Nanobody side-chain replacements at an acetyltransferase interface

An arginine on a helix marked one end of the binding site, offering both a long surface for packing and a charged tip for hydrogen bonds. Beside it ran a largely hydrophobic strand. The target was an acetyltransferase family protein from Alphaproteobacteria, and the binder was a nanobody. All structures and outcomes here came from computed predictions, not from measurements.

Target sequence: MFTAESDNQEILGFVIGKLMPALEVYNPGGLTLMIDDFCVQSENLWQSVGAKLIEETKAAAKARGATQILIVCGAHDHPKRKFLSEQNLQVASEWFVGGIA

Starting nanobody: DVQLVESGGGLVQAGGSLRVSCAASGRTSDIYASGWFRQAPGKEREFVAAINIFLDKIYYADSVKGRFTISRDSAKNTVYLQMNSLKPEDTAVYYCAASERVSVYVVRGKDFYEYWGQGTQVTVSS

Folding the sequences together gives this model.
Amino acid sequence: MFTAESDNQEILGFVIGKLMPALEVYNPGGLTLMIDDFCVQSENLWQSVGAKLIEETKAAAKARGATQILIVCGAHDHPKRKFLSEQNLQVASEWFVGGIA
Amino acid sequence: DVQLVESGGGLVQAGGSLRVSCAASGRTSDIYASGWFRQAPGKEREFVAAINIFLDKIYYADSVKGRFTISRDSAKNTVYLQMNSLKPEDTAVYYCAASERVSVYVVRGKDFYEYWGQGTQVTVSS
């Protein structure tokens, strides 16, 4: 166990997710690191802060047996989509929304 | 479901020590963060310490760093907060918190935590 303290450090990005039981809908499947909140403070930080966040989170999930990563990306978040495509990830699904009259 | 029960609060003189405990029960195998928050009368609940179990990292608020130690006994499903060199401003209700979510940085935020205990009072007299 490592002890660390960072109380005055500006938060430049973050990841929030959950380890989910084996998810068979996608390939390769298996224990899945589901990330449903992933952002950086400004788009120029994707390649630095974003890359570090995804690497660290994937490594911790892999150490716990995860074999798949699934990341939510908003349809209009073009900088994030470009970044994710450069991370050896591909679009797995799309959500469509509309009102119910 | 996860239930958290704090214990070990009490009255202690300034400069003294106290250890509070948080026993977890229920579906505890999916907990990836544990923490302590505190709330003094008329104030917002504030972060004290956390273990990011997912990353195997520990965090402290500046006001307690060097004086407080958080630890975990996974066999007992219990998280401890050892509080040394106590000051009157440490007087508060101390709340245990836990989360099934994983994160890199946000374990200091109260909104990250899904489960909360009822609190234990710590009073530090001058």

Residues were numbered sequentially along each chain, not by an antibody scheme. In the starting model, the binder's CDR1 and CDR2 loops gathered around target Arg64, while CDR3 followed the target strand from Phe14 to Lys18 and reached the helix at Leu53. Each design was made from the current lead, initially the starting nanobody, and compared with it.

(1) Replacing binder tyrosine 32 with serine in CDR1 and phenylalanine 54 with tyrosine in CDR2 gave a large predicted loss. Both original rings lay against target Leu19 and Arg64, and Phe54 also covered Thr57, Ala60 and Ala61 on the helix. The variant could not be placed reliably. Lost ring surface at 32 or a hydroxyl in nonpolar surroundings at 54 may have been responsible.

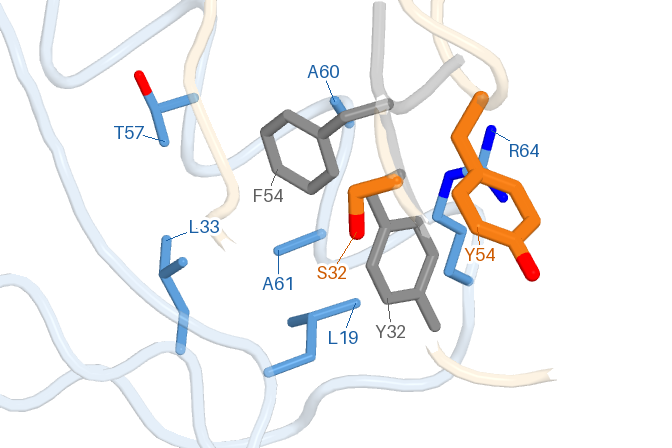
Tyrosine 32 to serine and phenylalanine 54 to tyrosine are overlaid on the earlier pose, with old side chains gray, new ones orange and target residues, including Leu19, Ala60 and Arg64, blue. Each close-up shows one of several predicted models, with close polar atoms joined by dashes; the text follows the consensus of the predictions, so the two can differ.

(2) The CDR3 replacement serine 103 to tyrosine was predicted to be deleterious. The serine had formed a hydrogen bond to the backbone of target Val15, whereas the tyrosine design had no dependable binding geometry. A position so close to the strand probably lacked room for a ring.

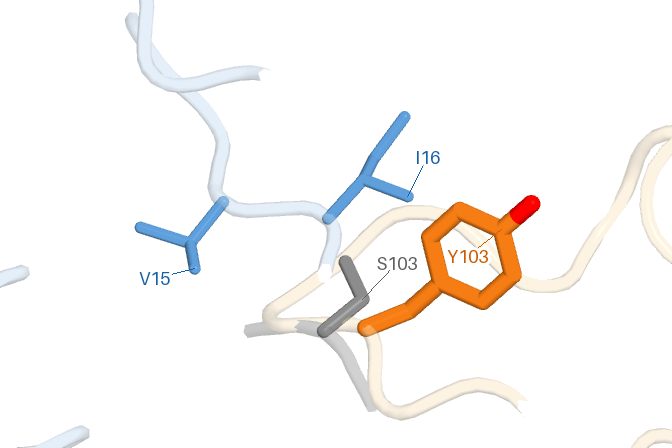
Serine 103 to tyrosine is shown beside target Val15 and Ile16.

(3) Tyrosine 59 to phenylalanine in CDR2, with valine 102 to tyrosine in CDR3, produced a predicted loss. Binder Tyr59 had only grazed target Ala4 and Glu5, but Val102 rested on target Gly17 and paired with its backbone. The new arrangement was uncertain. A bulky tyrosine may have disrupted that pairing, although the replacements were not tested separately.

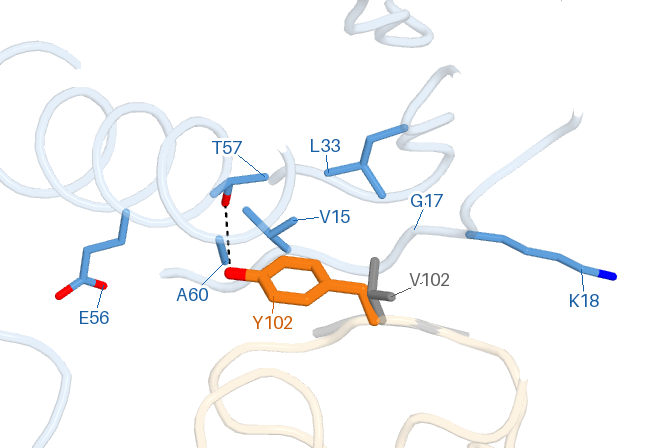
Valine 102 to tyrosine is shown among target residues including Gly17, Leu33 and Thr57.

(4) Changing binder tyrosine 32 to isoleucine and lysine 57 to glycine was predicted to be deleterious. This removed both the ring beside target Leu19 and Arg64 and the CDR2 charge that formed a salt bridge with target Glu56. No well-defined complex emerged, and either removal could have accounted for the result.

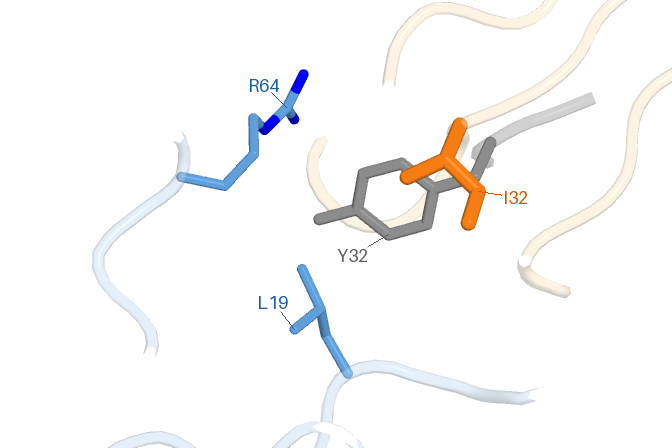
Tyrosine 32 to isoleucine is shown with target Leu19 and Arg64.

(5) Tyrosine 105 to glutamate in CDR3 was predicted to be beneficial. The tyrosine had leaned on target Leu53; the glutamate kept that contact and also reached target Phe14. No new salt bridge appeared, so the benefit may have reflected the fit of a slimmer, flexible side chain between helix and strand. This design became the current lead.

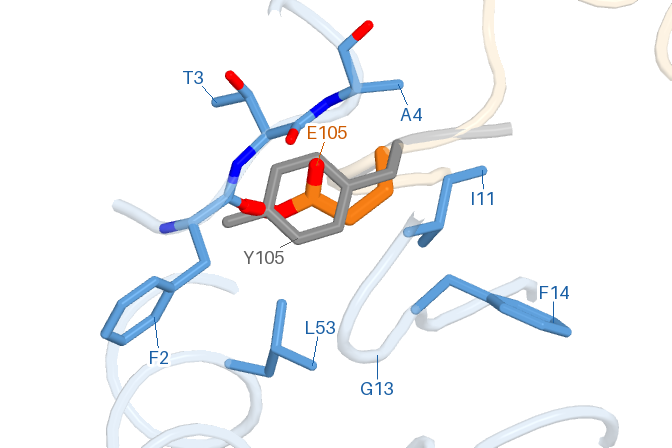
Tyrosine 105 to glutamate is shown near target Ile11, Phe14 and Leu53.

(6) Glycine 109 to asparagine in CDR3 was predicted to be neutral. Neither residue made a lasting contact with the target, which probably explained the tolerance. Elsewhere, binder Glu105 lost touch with target Leu53 at no evident cost. The replacement was not kept.

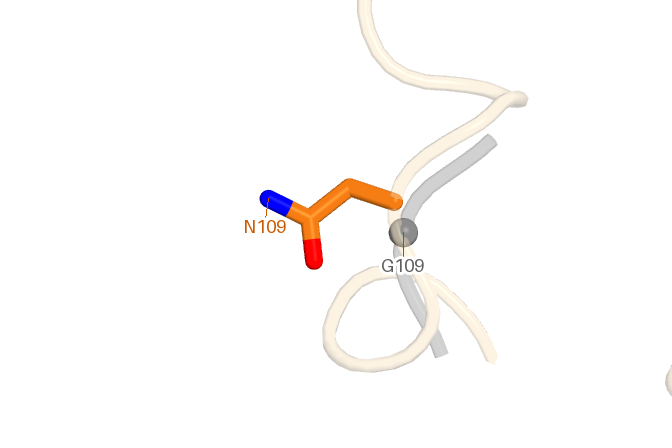
Glycine 109 to asparagine is shown with no target residue close enough to draw.

(7) Changing valine 106 to leucine in CDR3 brought neither a predicted gain nor a loss. Both side chains sat against target Phe14 and Ile16, suggesting that this hydrophobic patch accepted either aliphatic shape. The contact between binder Glu105 and target Leu53 again disappeared, and the current lead stood.

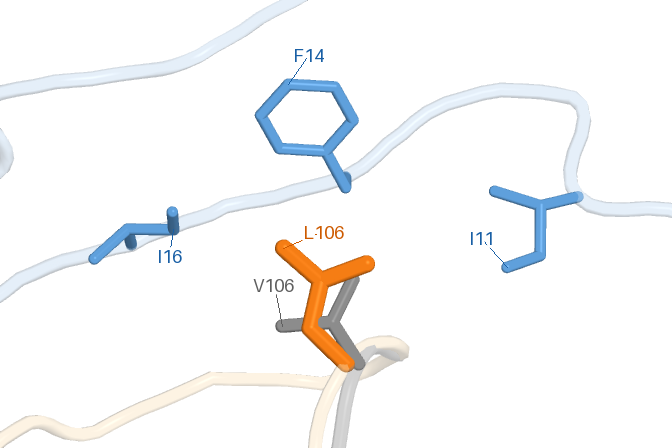
Valine 106 to leucine is shown with target Ile11, Phe14 and Ile16.

(8) The CDR3 replacement glutamate 100 to aspartate was predicted to be neutral. The shorter acid preserved the salt bridge to target Lys18, so charge seemed to matter more than reach. Binder Arg101 and Val102 also came against that lysine without a net benefit, and Glu100 was retained.

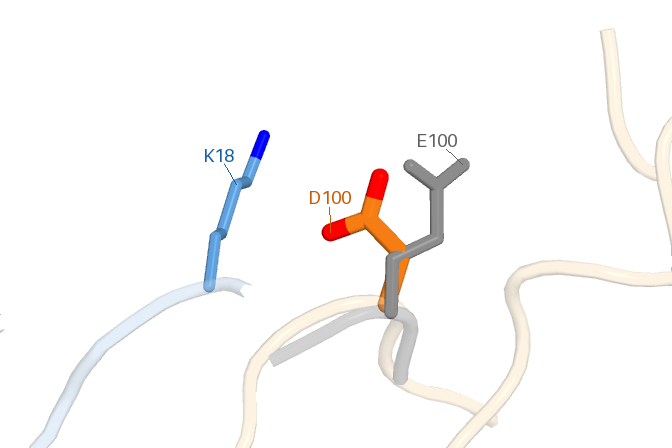
Glutamate 100 to aspartate is shown beside target Lys18.

(9) Binder serine 103 to tyrosine, now made alongside the retained Glu105, gave a large predicted loss. Without the small residue that had bonded to the backbone of target Val15, the nanobody again found no reliable placement. The change at 105 had apparently not made room for a ring here.

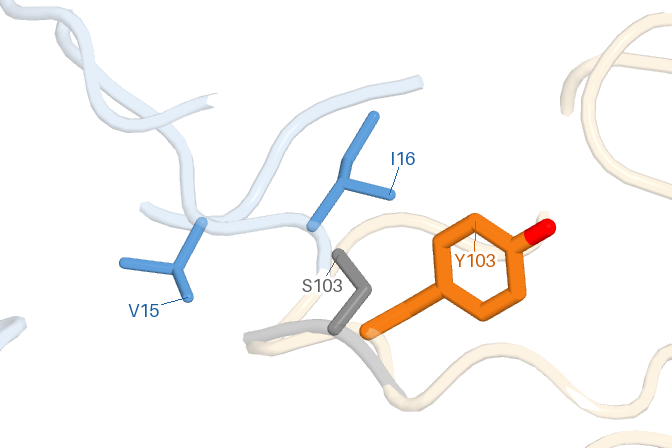
Serine 103 to tyrosine is shown next to target Val15 and Ile16.

(10) Binder valine 106 to asparagine was predicted to be deleterious. Asparagine still met target Phe14 and Ile16, so the contacts alone did not explain the result. Because leucine had been tolerated, the likely cause was polarity: an amide gives up favorable interactions with water when it lies against nonpolar side chains.

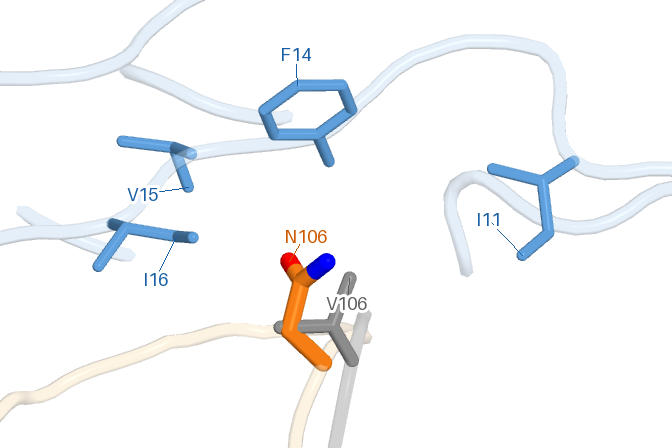
Valine 106 to asparagine is shown near target Phe14, Val15 and Ile16.

(11) Valine 104 to phenylalanine in CDR3 led to a large predicted loss. In the current lead, the valine fitted against target Leu53 and Glu56; the ring instead met Met1, Glu56 and Thr57. Binder Phe54 lost its contact with target Thr57, as did binder Glu105 with target Leu53. The larger side chain appeared to disturb its neighbors along the helix.

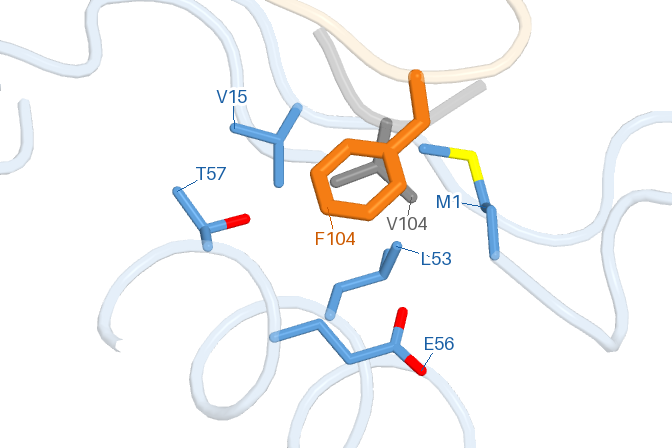
Valine 104 to phenylalanine is shown with target Met1, Val15, Leu53, Glu56 and Thr57.

(12) Binder serine 103 to arginine was predicted to be strongly deleterious. Although arginine can donate hydrogen bonds, no trustworthy model showed it taking over the serine's bond to the target Val15 backbone. Together with the tyrosine designs, this pointed to a size limit beside the strand.

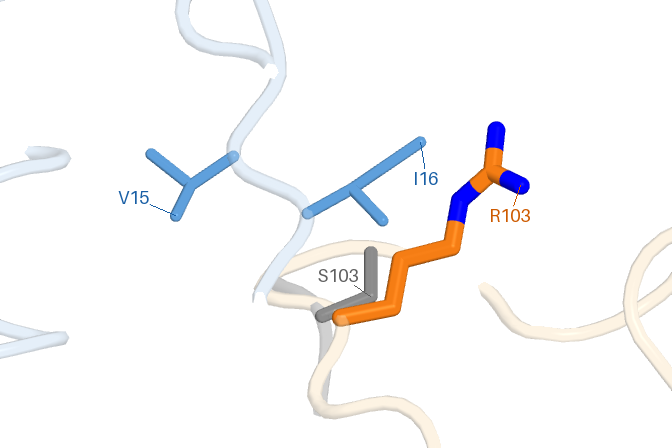
Serine 103 to arginine is shown beside target Val15 and Ile16.

(13) Combining isoleucine 53 to tryptophan in CDR2 with glutamate 105 to phenylalanine in CDR3 gave a predicted loss. Position 53 kept its backbone hydrogen bond to target Arg64. Binder Phe105 stayed on target Leu53 but exchanged Phe14 for Ala4. Like the original tyrosine, this ring missed Phe14, which may have contributed, though a cost from the tryptophan could not be excluded.

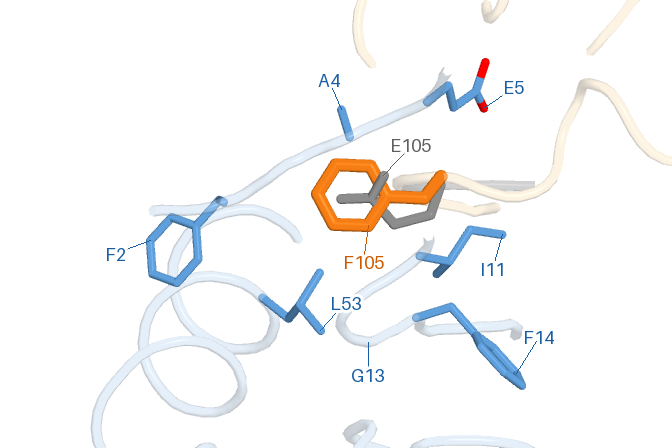
Glutamate 105 to phenylalanine is shown near target Ala4, Phe14 and Leu53.

(14) The CDR3 pair valine 104 to arginine and glutamate 105 to leucine was predicted to be deleterious. Binder Arg104 formed a salt bridge with target Glu56, while binder Lys57 lost its own. The nanobody shifted: both replaced positions left target Leu53, and Leu105 moved from target Phe14 to Asp7 and Glu10, making a backbone hydrogen bond to the latter. The new salt bridge seemed merely to displace an existing one while hydrophobic contacts were given up.

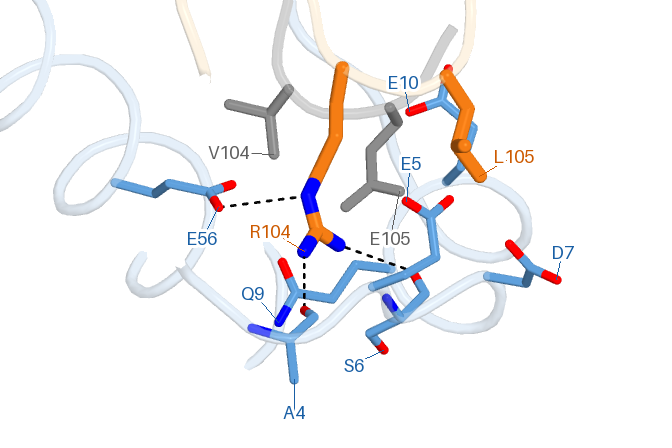
Valine 104 to arginine and glutamate 105 to leucine are shown near target Asp7, Glu10 and Glu56.

(15) Phenylalanine 54 to leucine in CDR2, together with arginine 101 to phenylalanine in CDR3, produced a large predicted loss. Binder Phe54 had spanned target Leu19 and the helix from Thr57 to Arg64, while Arg101 had lain against target Ile16. The variant's position was unresolved. Leucine may have covered the helix less well, but its effect could not be separated from the change at 101.

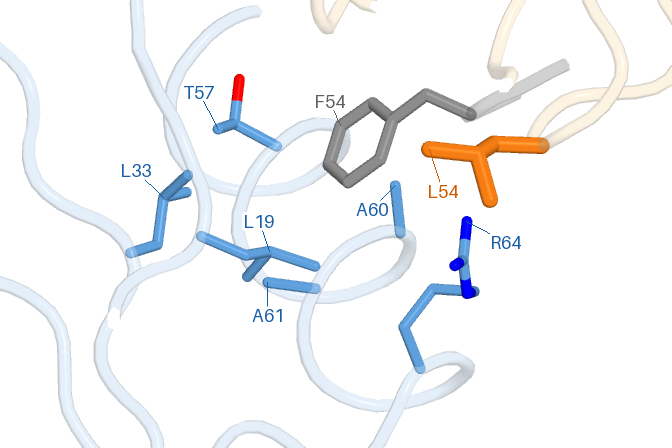
Phenylalanine 54 to leucine is shown near target Leu19, Thr57, Ala60 and Arg64.

(16) Binder serine 103 to alanine gave a predicted gain. Alanine gave up the side-chain hydrogen bond to target Val15 and only brushed Val15 and Ile16. However, binder Val104 now settled against Val15, while binder Glu105 left target Leu53. A small methyl group may have let the loop fit the strand better, outweighing the lost bond. This design, carrying Ala103 and Glu105, became the current lead.

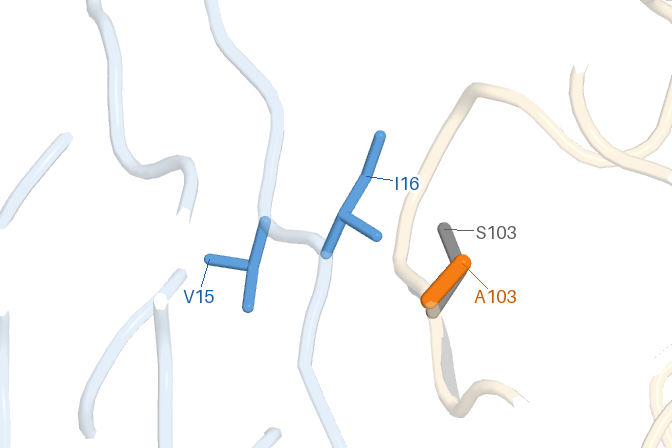
Serine 103 to alanine is shown with target Val15 and Ile16.

(17) Binder tyrosine 32 to tryptophan, with glycine 109 to asparagine, was predicted to be beneficial. Trp32 kept the contacts with target Leu19 and Arg64, and Asn109 had no steady partner on the target. Binder Val102 newly reached target Leu19, and binder Phe112 met target Ile16. Since Asn109 alone had been neutral in an earlier lead, the broader ring was the likelier contributor, although a joint effect remained possible. Both replacements were kept.

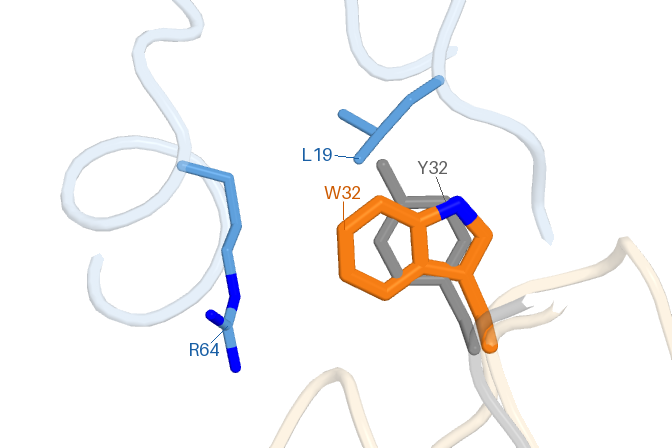
Tyrosine 32 to tryptophan is shown beside target Leu19 and Arg64.

Design 17 was the best overall, with a confidently modelled interface and a large predicted gain over the starting nanobody. It carried tyrosine 32 to tryptophan, serine 103 to alanine, tyrosine 105 to glutamate and glycine 109 to asparagine.

Final nanobody: DVQLVESGGGLVQAGGSLRVSCAASGRTSDIWASGWFRQAPGKEREFVAAINIFLDKIYYADSVKGRFTISRDSAKNTVYLQMNSLKPEDTAVYYCAASERVAVEVVRNKDFYEYWGQGTQVTVSS

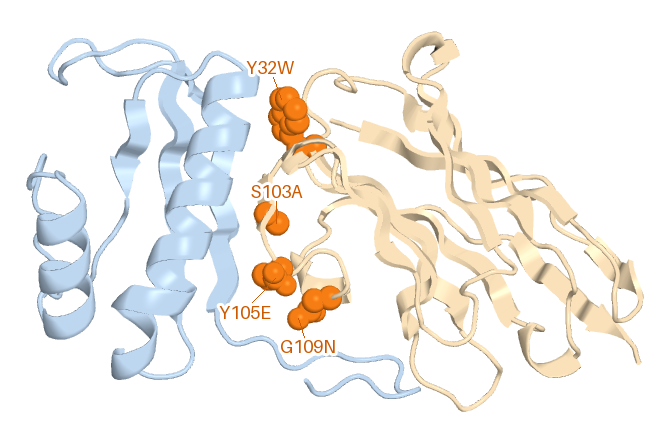
The whole final complex is shown with the target pale blue, the binder pale orange and the side chains that differ from the start as orange spheres.

Against this target, the predictions favored a binder that engaged helix and strand together. Around target Leu19 and Arg64, they favored aromatic side chains, with tryptophan at binder position 32 and phenylalanine at 54, although both positions were changed only in paired replacements. In the final model, Arg64 also bonded to the binder backbone at 53 and 54 and formed a salt bridge with binder Asp56. Further salt bridges joined binder Lys57 to target Glu56 and binder Glu100 to target Lys18, where aspartate had served about as well.

Along the strand, binder Val102 and Val104 paired backbone to backbone with target Gly17 and Val15. Here the predictions favored compact side chains: valine at 102 and 104, and alanine at 103. They also favored glutamate over tyrosine at 105, and valine or leucine at 106 against target Phe14 and Ile16. They argued against bulk at 103 or 104, and possibly 102, against a polar amide at 106, and against new contacts that displaced those the binder already made.